# Substitutions in an antibody Fv directed at a cupin

The target is a cupin from the Rhizobium/Agrobacterium group.

Target sequence: MTADLKTVQLPIANNPGYDALQIVMLDSSNVSTHTVGASASTHVCHPSTDIVEIHVGGDTGILIGNGSVSTDAQMLDLPPGVHFYGLPDGLKTLVWKAIADDTVVKILEVR

Starting Fv, with heavy (H:) and light (L:) chains each numbered sequentially: VH: EVKLVESGGGLVKPGGSLKLSCTASGITISEYRMSWVRQIPEKRLEWVASISIKGDINYPDSVKGRFTISRDNVRNILYLQMSSLRSEDTALYYCARSRIFSYWGQGTLVTVSS VL: DIVMTQAAFSNPVTLGTSASISCRSTKSLEDDDGNNRLYWYLQKPGQSPQLLIYQATRRASGVPDRFSSSGSGTDFTLRISRVEAEDVGVYYCAQGITNLYTFGGGTKLEIK

Structure prediction before any mutation:
């Protein structure tokens, strides 16, 4: 049975608190910063990216989806804070829009 | 903790100028839309200036041409330069963050009087 | 140019009962995605305004669920269930459908 479930383990270092510290320590070249506006836009991740760590700034959050999602009902509400998602092979495009105000989003792509 | 502290208010004669400052800590102001909102003596609120993350600036007609919003991203300070002041500009001036005005400072009082 | 209209006073309420505060705009606040760009604020005596509701129906962080808001287009209502003494103050609505924000005149909530 192939795995129908995309379970993605967060990047781990051999220390306590490893999710946040490892990502910071691994990464300036794999971090990008985006201003997410009221219109849906896309971020195309590197084809080898397995995991994204998404830092949503601001006060109100964003809506996020994959592929060419165009309706709010097909998107997830991502509040301000840190979020992790796995990206399946062949599906490396994020679609996003701001809920209430332009929102700074930082993404770490873990390959 | 987020903290917005306004300063630079005071008494000024009509036609005069003042420069207000809003010093921010606990946030990076370049990551938010920042605004000035004033509260007129009858408790009425009036938005007077905004600057977006990308630097786009908006004013209402009541202050356009007389007020200038700016920011110093290194010092994390928002400014409001006010000129050609009128008695109608007398108010408590707040800085506020984001389009929804999610957090407000405590305000600095500007009094325009002969 | 969008005018926001509120009554200056609510009817005084008994603690523990519900209150409603109305806000009307001269133009629709509904954006192209169907979201209403209406905000509610409370200014308690001696304090700066604090955000209660944004996008007409979303509670800001830390706001109790006894605050709710309804309406669309041009007519909006803030409801406060089980009014508490700390709810005393002036309630403002505001619109952000464009980058030219305007506020209502405020509605004072009083306890009997």
């Amino acid at each position: 049975m192939t795995a129908d479930l995309k379970t993605v383990q967060l990047p781990i270092a051999n220390n306590p608190g490893y999710d946040a510290l490892q990502i910071v320590m691994l990464d300036s070249s794999n971090v990008s910063t985006h201003t997410v506006g009221a219109s849906a836009s896309t971020h195309v991740c590197h084809p080898s990216t397995d995991i994204v760590e998404i830092h949503v700034g601001g006060d109100t959050g964003i809506l996020i989806g994959n592929g060419s999602v165009s309706t709010d009902a097909q998107m997830l509400d991502l509040p301000p804070g840190v979020h992790f998602y796995g990206l399946p092979d062949g599906l490396k495009t994020l679609v996003w829009k701001a809920i209430a105000d332009d929102t700074v989003v930082k993404i770490l792509e873990v390959r | 903790e987020v903290k917005l502290v306004e300063s630079g208010g005071g008494l000024v004669k009509p036609g005069g100028s003042l420069k207000l400052s809003c010093t921010a800590s606990g946030i990076t102001i370049s990551e938010y839309r920042m605004s000035w909102v004033r509260q007129i003596p009858e408790k009425r609120l009036e938005w007077v200036a905004s600057i977006s993350i990308k630097g786009d600036i908006n004013y209402p007609d009541s202050v356009k041409g007389r007020f200038t919003i700016s920011r110093d991203n290194v010092r994390n300070i928002l400014y409001l330069q006010m000129s050609s002041l009128r008695s109608e500009d007398t108010a408590l001036y707040y800085c506020a963050r984001s389009r929804i005005f999610s957090y407000w400072g405590q305000g600095t009082l500007v009094t325009v009087s002969s | 140019d969008i005018v926001m209209t509120q009554a200056a006073f609510s009817n005084p309420v008994t603690l523990g009962t519900s209150a409603s505060i109305s806000c009307r705009s001269t133009k629709s606040l509904e954006d192209d995605d169907g979201n209403n760009r209406l905000y509610w604020y409370l200014q308690k005596p001696g304090q700066s305004p604090q955000l209660l509701i944004y996008q007409a129906t979303r509670r800001a962080s830390g706001v109790p669920d006894r605050f709710s808001s309804s309406g669309s287009g041009t007519d909006f209502t803030l409801r406060i269930s089980r009014v508490e003494a700390e709810d005393v103050g002036v309630y403002y609505c505001a619109q952000g459908i464009t980058n030219l924000y305007t506020f209502g005149g405020g509605t004072k909530l009083e306890i009997k």

All structures and binding effects described here come from computation rather than experiment.

## 1. H:R97H

In the starting design, the first parent, H:Arg97 of CDR-H3 forms a salt bridge with target Asp59. Replacing it with histidine is predicted to leave the antibody far less able to bind. No reliable bound structure emerges, but histidine is shorter and mostly uncharged, so it probably cannot sustain the ion pair. The parent is kept.

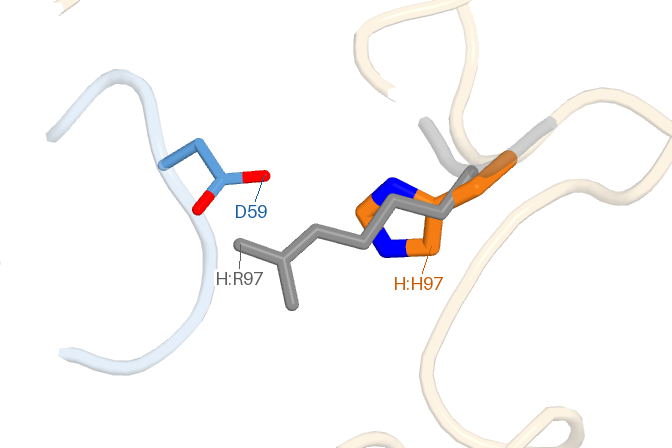
H:R97H is shown beside target Asp59, with the old side chain in gray, the new one in orange and the target in blue. The close-ups each come from a single predicted structure, whose polar contacts are dashed; a bond that most other predictions lack is treated as absent in the text.

## 2. H:R33T

Threonine replaces H:Arg33, a CDR-H1 residue that forms a salt bridge with target Asp101. In the calculations, the substitution appears to be neutral, and it is not adopted. H:Thr33 hydrogen-bonds to the same aspartate, while H:Ser98 loses its hydrogen bond to target Asp59. A positive charge at this position seems dispensable.

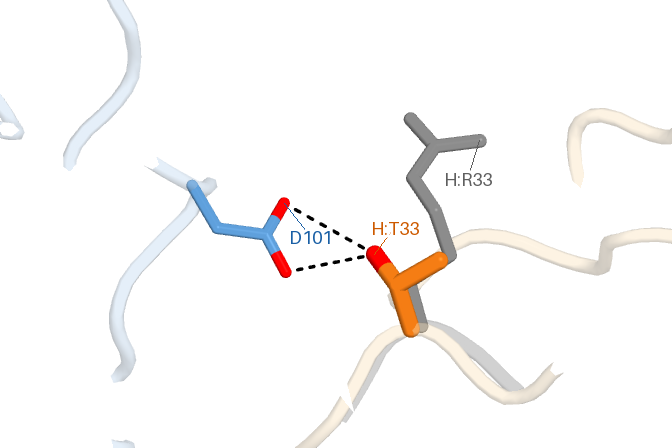
H:R33T is shown with target Asp101.

## 3. L:R37Y

L:Arg37 in CDR-L1, which hydrogen-bonds to the backbone of target Ala100, becomes tyrosine. The prediction classes this variant as affinity-neutral, and the parent stands. The tyrosine makes no persistent contact with the target, which suggests that the original hydrogen bond brings little net benefit.

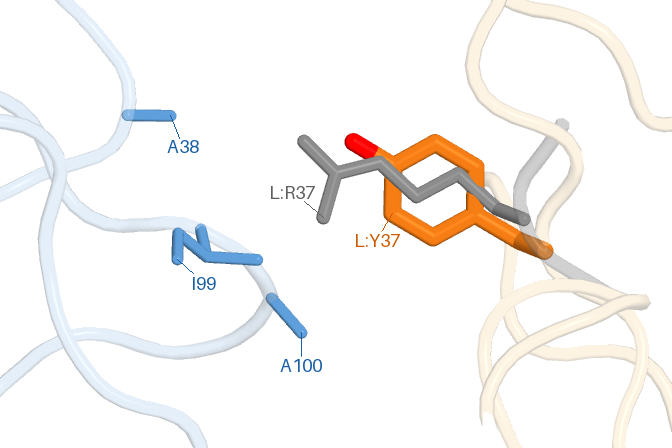
L:R37Y is shown with target Ala38, Ile99 and Ala100.

## 4. H:S98K/H:S102N

Two CDR-H3 serines change together, to lysine and asparagine. Both hydrogen-bond to target Asp59 in the parent, and H:Ser102 also packs against it. Predicted binding by the variant falls far behind that of the parent, which is retained. The complex cannot be modelled with confidence. Larger side chains may crowd the aspartate despite the complementary charge of lysine, although neither substitution can be blamed individually.

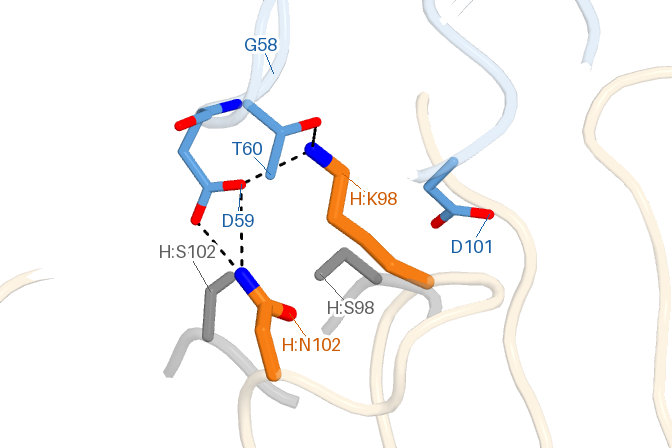
H:S98K/H:S102N is shown with target Gly58, Asp59, Thr60 and Asp101.

## 5. H:R97K/L:D33R

This variant alters two salt bridges, one from H:Arg97 to target Asp59 and one from L:Asp33 in CDR-L1 to target Lys97. Relative to the parent, computed binding deteriorates, and the pair is discarded. Its contacts are uncertain. Lysine may engage the aspartate less well, the new arginine may repel the target lysine, or both effects may operate.

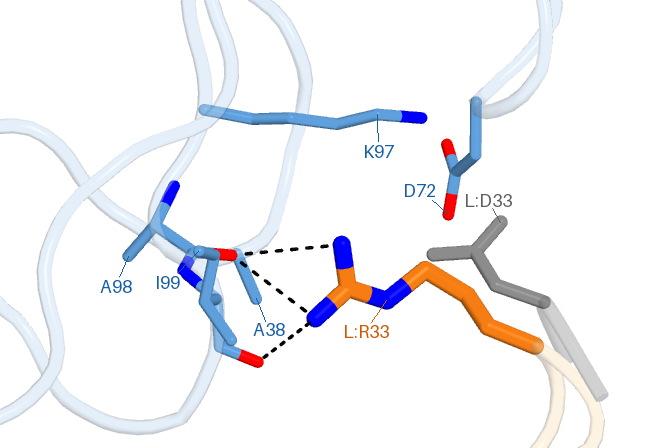
L:D33R is shown with target Ala38, Asp72, Lys97, Ala98 and Ile99.

## 6. H:K54Q

H:Lys54 in CDR-H2 rests against target Thr35. Glutamine here is expected to leave the antibody about as able to bind as before, so the parent is unchanged. The new side chain only grazes target Thr35 and Asp102, and the salt bridge from H:Arg33 to target Asp101 disappears. Neither that bridge nor the lysine's packing seems essential.

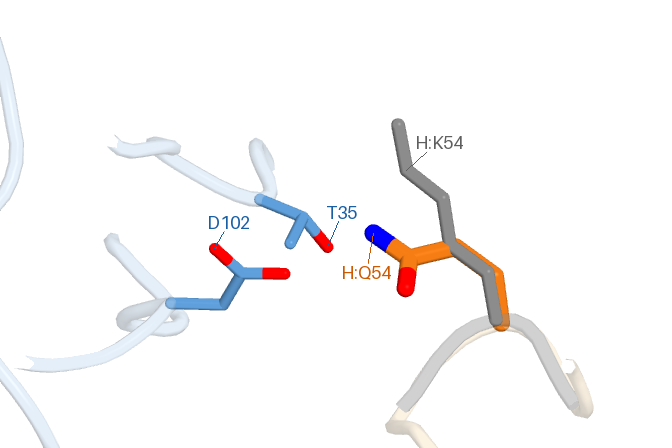
H:K54Q is shown with target Thr35 and Asp102.

## 7. H:R33K

Lysine takes the place of H:Arg33, the salt-bridge partner of target Asp101. According to the modelling, this makes little difference to binding, and it is not carried forward. Although still positive, the side chain makes only marginal contact with the aspartate, and H:Ser98 again loses its hydrogen bond to target Asp59. As with threonine, the result suggests that both original interactions can be spared.

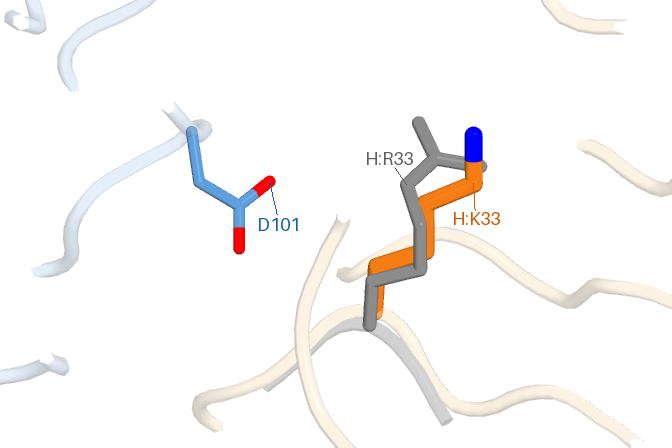
H:R33K is shown with target Asp101.

## 8. H:R97D/H:S102R

H:Arg97 becomes aspartate and H:Ser102 becomes arginine, changing both the ionic partner of target Asp59 and one of its hydrogen-bond donors. The pair is predicted to be strongly affinity-reducing and is rejected. No dependable binding geometry is found. A carboxylate facing target Asp59 would probably repel it, and an arginine supplied elsewhere in the loop apparently does not compensate.

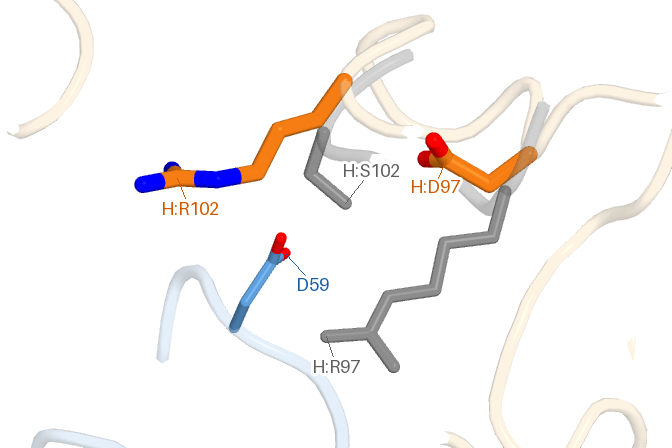
H:R97D/H:S102R is shown with target Asp59.

## 9. H:R97A

Alanine cuts H:Arg97 back to a methyl group, removing the charge that pairs with target Asp59. Modelled binding trails that of the parent, which stays in place. The bound arrangement is unresolved, but alanine adds neither bulk nor a repelling charge, so the loss probably reflects what the arginine itself provides.

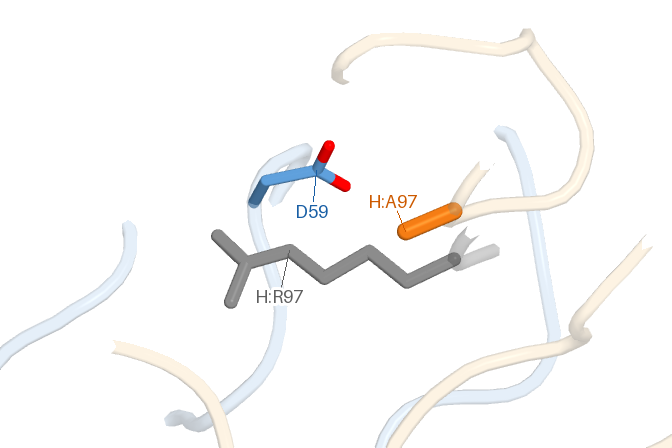
H:R97A is shown with target Asp59.

## 10. H:R97P

Proline now replaces H:Arg97 opposite target Asp59. Compared with the parent, predicted binding deteriorates sharply, and the variant is dropped. There is no trustworthy complex to inspect. Besides lacking a charge, proline restricts the backbone and has no amide hydrogen, so it may also distort the base of CDR-H3.

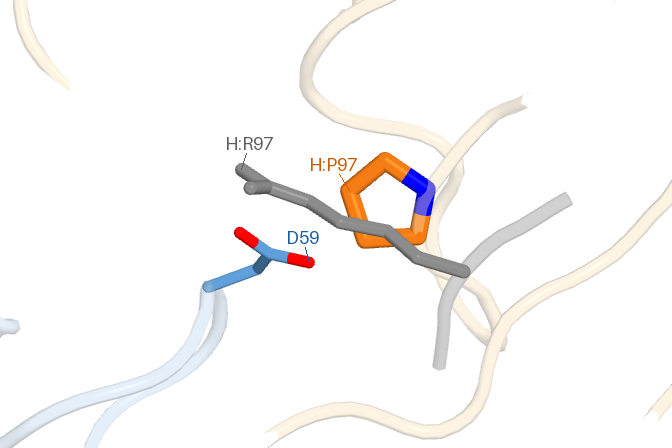
H:R97P is shown with target Asp59.

## 11. H:R97K

Lysine is tested alone in place of H:Arg97, preserving the positive charge that meets target Asp59. The variant is predicted to leave the antibody less able to bind and is not kept. It too lacks a reliable bound structure. Charge alone seems insufficient, perhaps because the aspartate needs the reach and multiple hydrogen-bond donors of arginine. This substitution could account for the loss in variant 5, leaving the effect of L:D33R unknown.

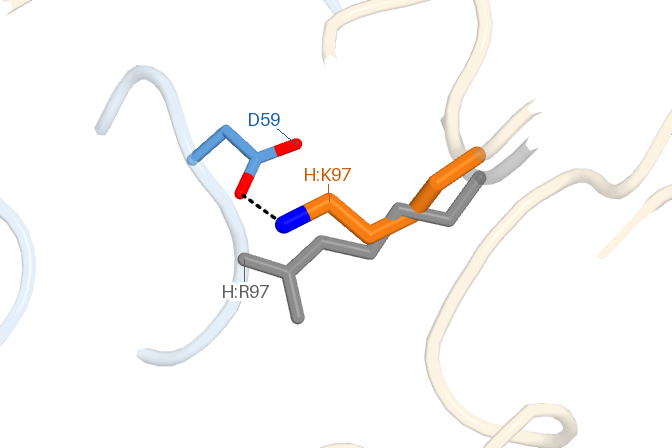
H:R97K is shown with target Asp59.

## 12. L:R37W

Tryptophan replaces L:Arg37, which hydrogen-bonds to the backbone of target Ala100. In the calculations, this appears to boost binding, and the variant becomes the parent. L:Trp37 packs against target Ala100, while L:Gln55 ceases to do so. The broad indole ring may cover this small nonpolar residue more effectively. Aromatic character alone seems inadequate, since tyrosine gives neither a lasting contact nor a predicted gain.

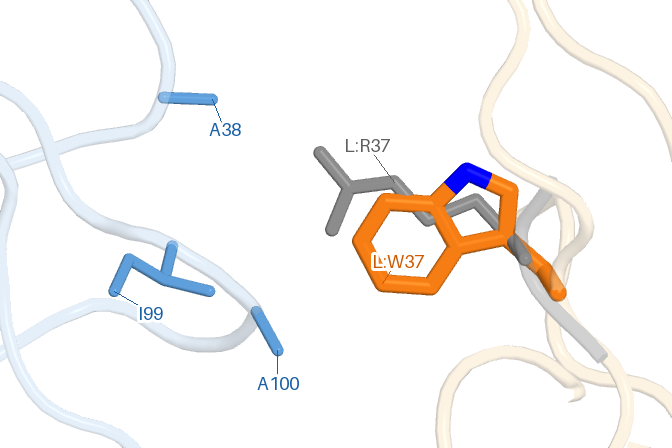
L:R37W is shown with target Ala38, Ile99 and Ala100.

## 13. H:K54Q/H:F101L

On the parent carrying L:R37W, glutamine replaces H:Lys54, which lies against target Thr35, and leucine replaces H:Phe101, a CDR-H3 residue with no stable target contact. The combination is classed as affinity-enhancing in the prediction, and both substitutions are carried forward.

H:Gln54 only brushes target Thr35 and Asp102, and H:Leu101 has no consistent partner on the target, so the contacts do not explain the gain. The neutral result for H:K54Q alone hints at a role for the leucine, but that comparison uses a different parent.

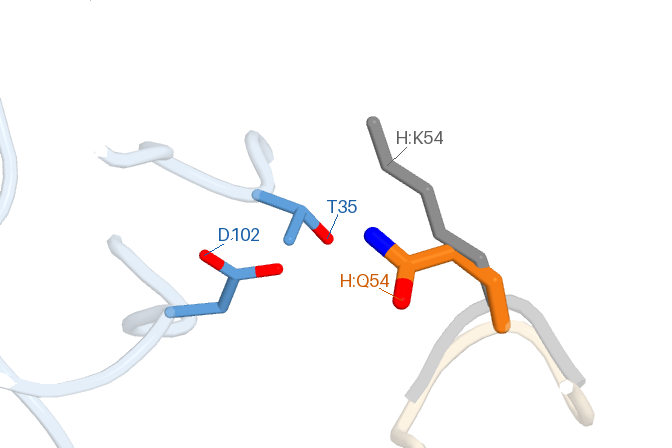
H:K54Q is shown with target Thr35 and Asp102.

## 14. H:I53L/L:Q55I

H:Ile53 in CDR-H2 packs against target Thr35, Asp102 and Val104, while L:Gln55 in CDR-L2 hydrogen-bonds to the backbone of target Ile99. With leucine and isoleucine in their respective places, computed binding falls short of the parent's, and neither is adopted.

H:Leu53 retains only the contact with target Asp102, and L:Ile55 trades the hydrogen bond for packing against target Ala100. Elsewhere, L:Asp33 regains a salt bridge to target Lys97 that the parent no longer has, but also approaches the like-charged target Asp72. A poorer fit by the differently branched leucine, the missing hydrogen bond or this repulsion could each contribute.

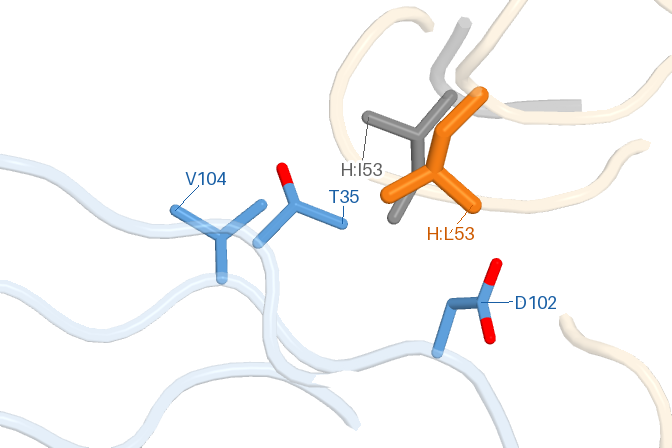
H:I53L is shown with target Thr35, Asp102 and Val104.

## 15. H:S98G/L:G96D

Glycine replaces H:Ser98, a hydrogen-bond donor to target Asp59, and aspartate replaces L:Gly96 in CDR-L3, which has no regular contact with the target. Relative to the parent, predicted binding improves, and both substitutions are kept.

H:Gly98 makes only glancing contact with target Asp101, and L:Asp96 forms no lasting target interaction, so the benefit has no evident source at the interface. Adding or removing glycine changes the conformations open to a loop, which might matter here, but neither substitution is tested alone.

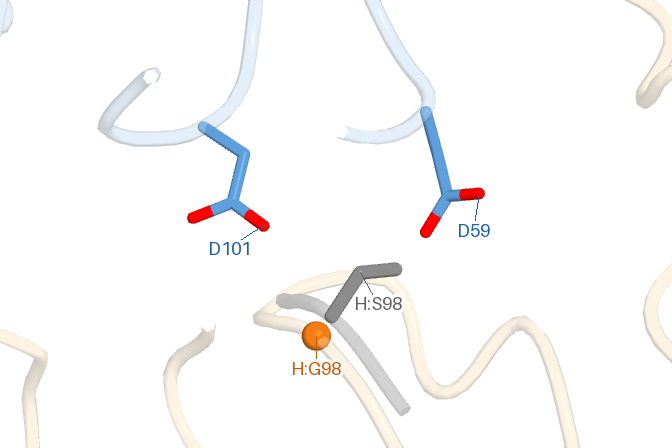
H:S98G is shown with target Asp59 and Asp101.

## The resulting design

The best design is variant 15, which carries H:K54Q/H:S98G/H:F101L/L:R37W/L:G96D. It is predicted to bind far better than the starting Fv, although confidence in its modelled interface is only moderate.

Final sequence: VH: EVKLVESGGGLVKPGGSLKLSCTASGITISEYRMSWVRQIPEKRLEWVASISIQGDINYPDSVKGRFTISRDNVRNILYLQMSSLRSEDTALYYCARGRILSYWGQGTLVTVSS VL: DIVMTQAAFSNPVTLGTSASISCRSTKSLEDDDGNNWLYWYLQKPGQSPQLLIYQATRRASGVPDRFSSSGSGTDFTLRISRVEAEDVGVYYCAQDITNLYTFGGGTKLEIK

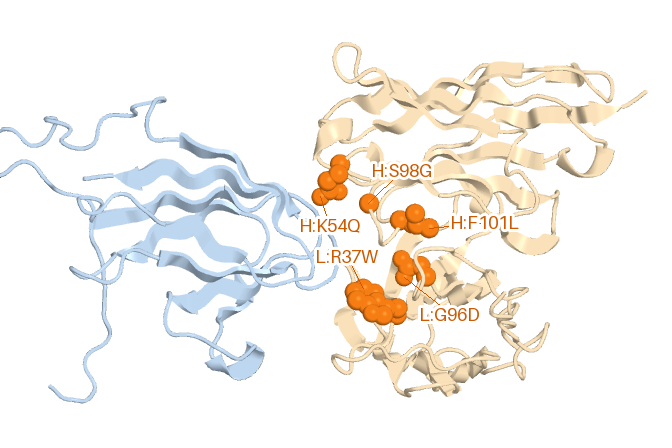
The final complex is shown with the target in pale blue, the antibody in pale orange and the side chains that differ from the start as orange spheres.

## What the target asks of a binder

Above all, the predictions favor H:Arg97 paired with target Asp59, an aspartate that also receives a hydrogen bond from the small, polar H:Ser102. They also favor a broad packing surface over target Ala100, supplied by L:Trp37, the only substitution to give a predicted gain alone.

Around these positions, H:Ile53 fits against target Thr35, Asp102 and Val104, and the amide of L:Gln55 bonds to the backbone of target Ile99. Both seem worth preserving, though they are only tested together. The remaining contacts are untested: H:Glu31 with target Val104, H:Tyr32 with target Gly58, H:Arg99 with target Asp101, H:Ile100 with target Thr60, L:Tyr54 with target Thr60 and Ala100, and L:Arg58 with target Ile99.

Other ion pairs seem to matter less, since the starting salt bridges to target Asp77, Lys97 and Asp101 are absent from the final model. Heavy-chain positions 33 and 54 tolerate neutral polar side chains, and loop residues with little direct contact may repay exploration. The predictions argue against replacing H:Arg97, even with lysine, against enlarging both serines beside target Asp59 at once, and against exchanging H:Ile53 and L:Gln55 together for leucine and isoleucine.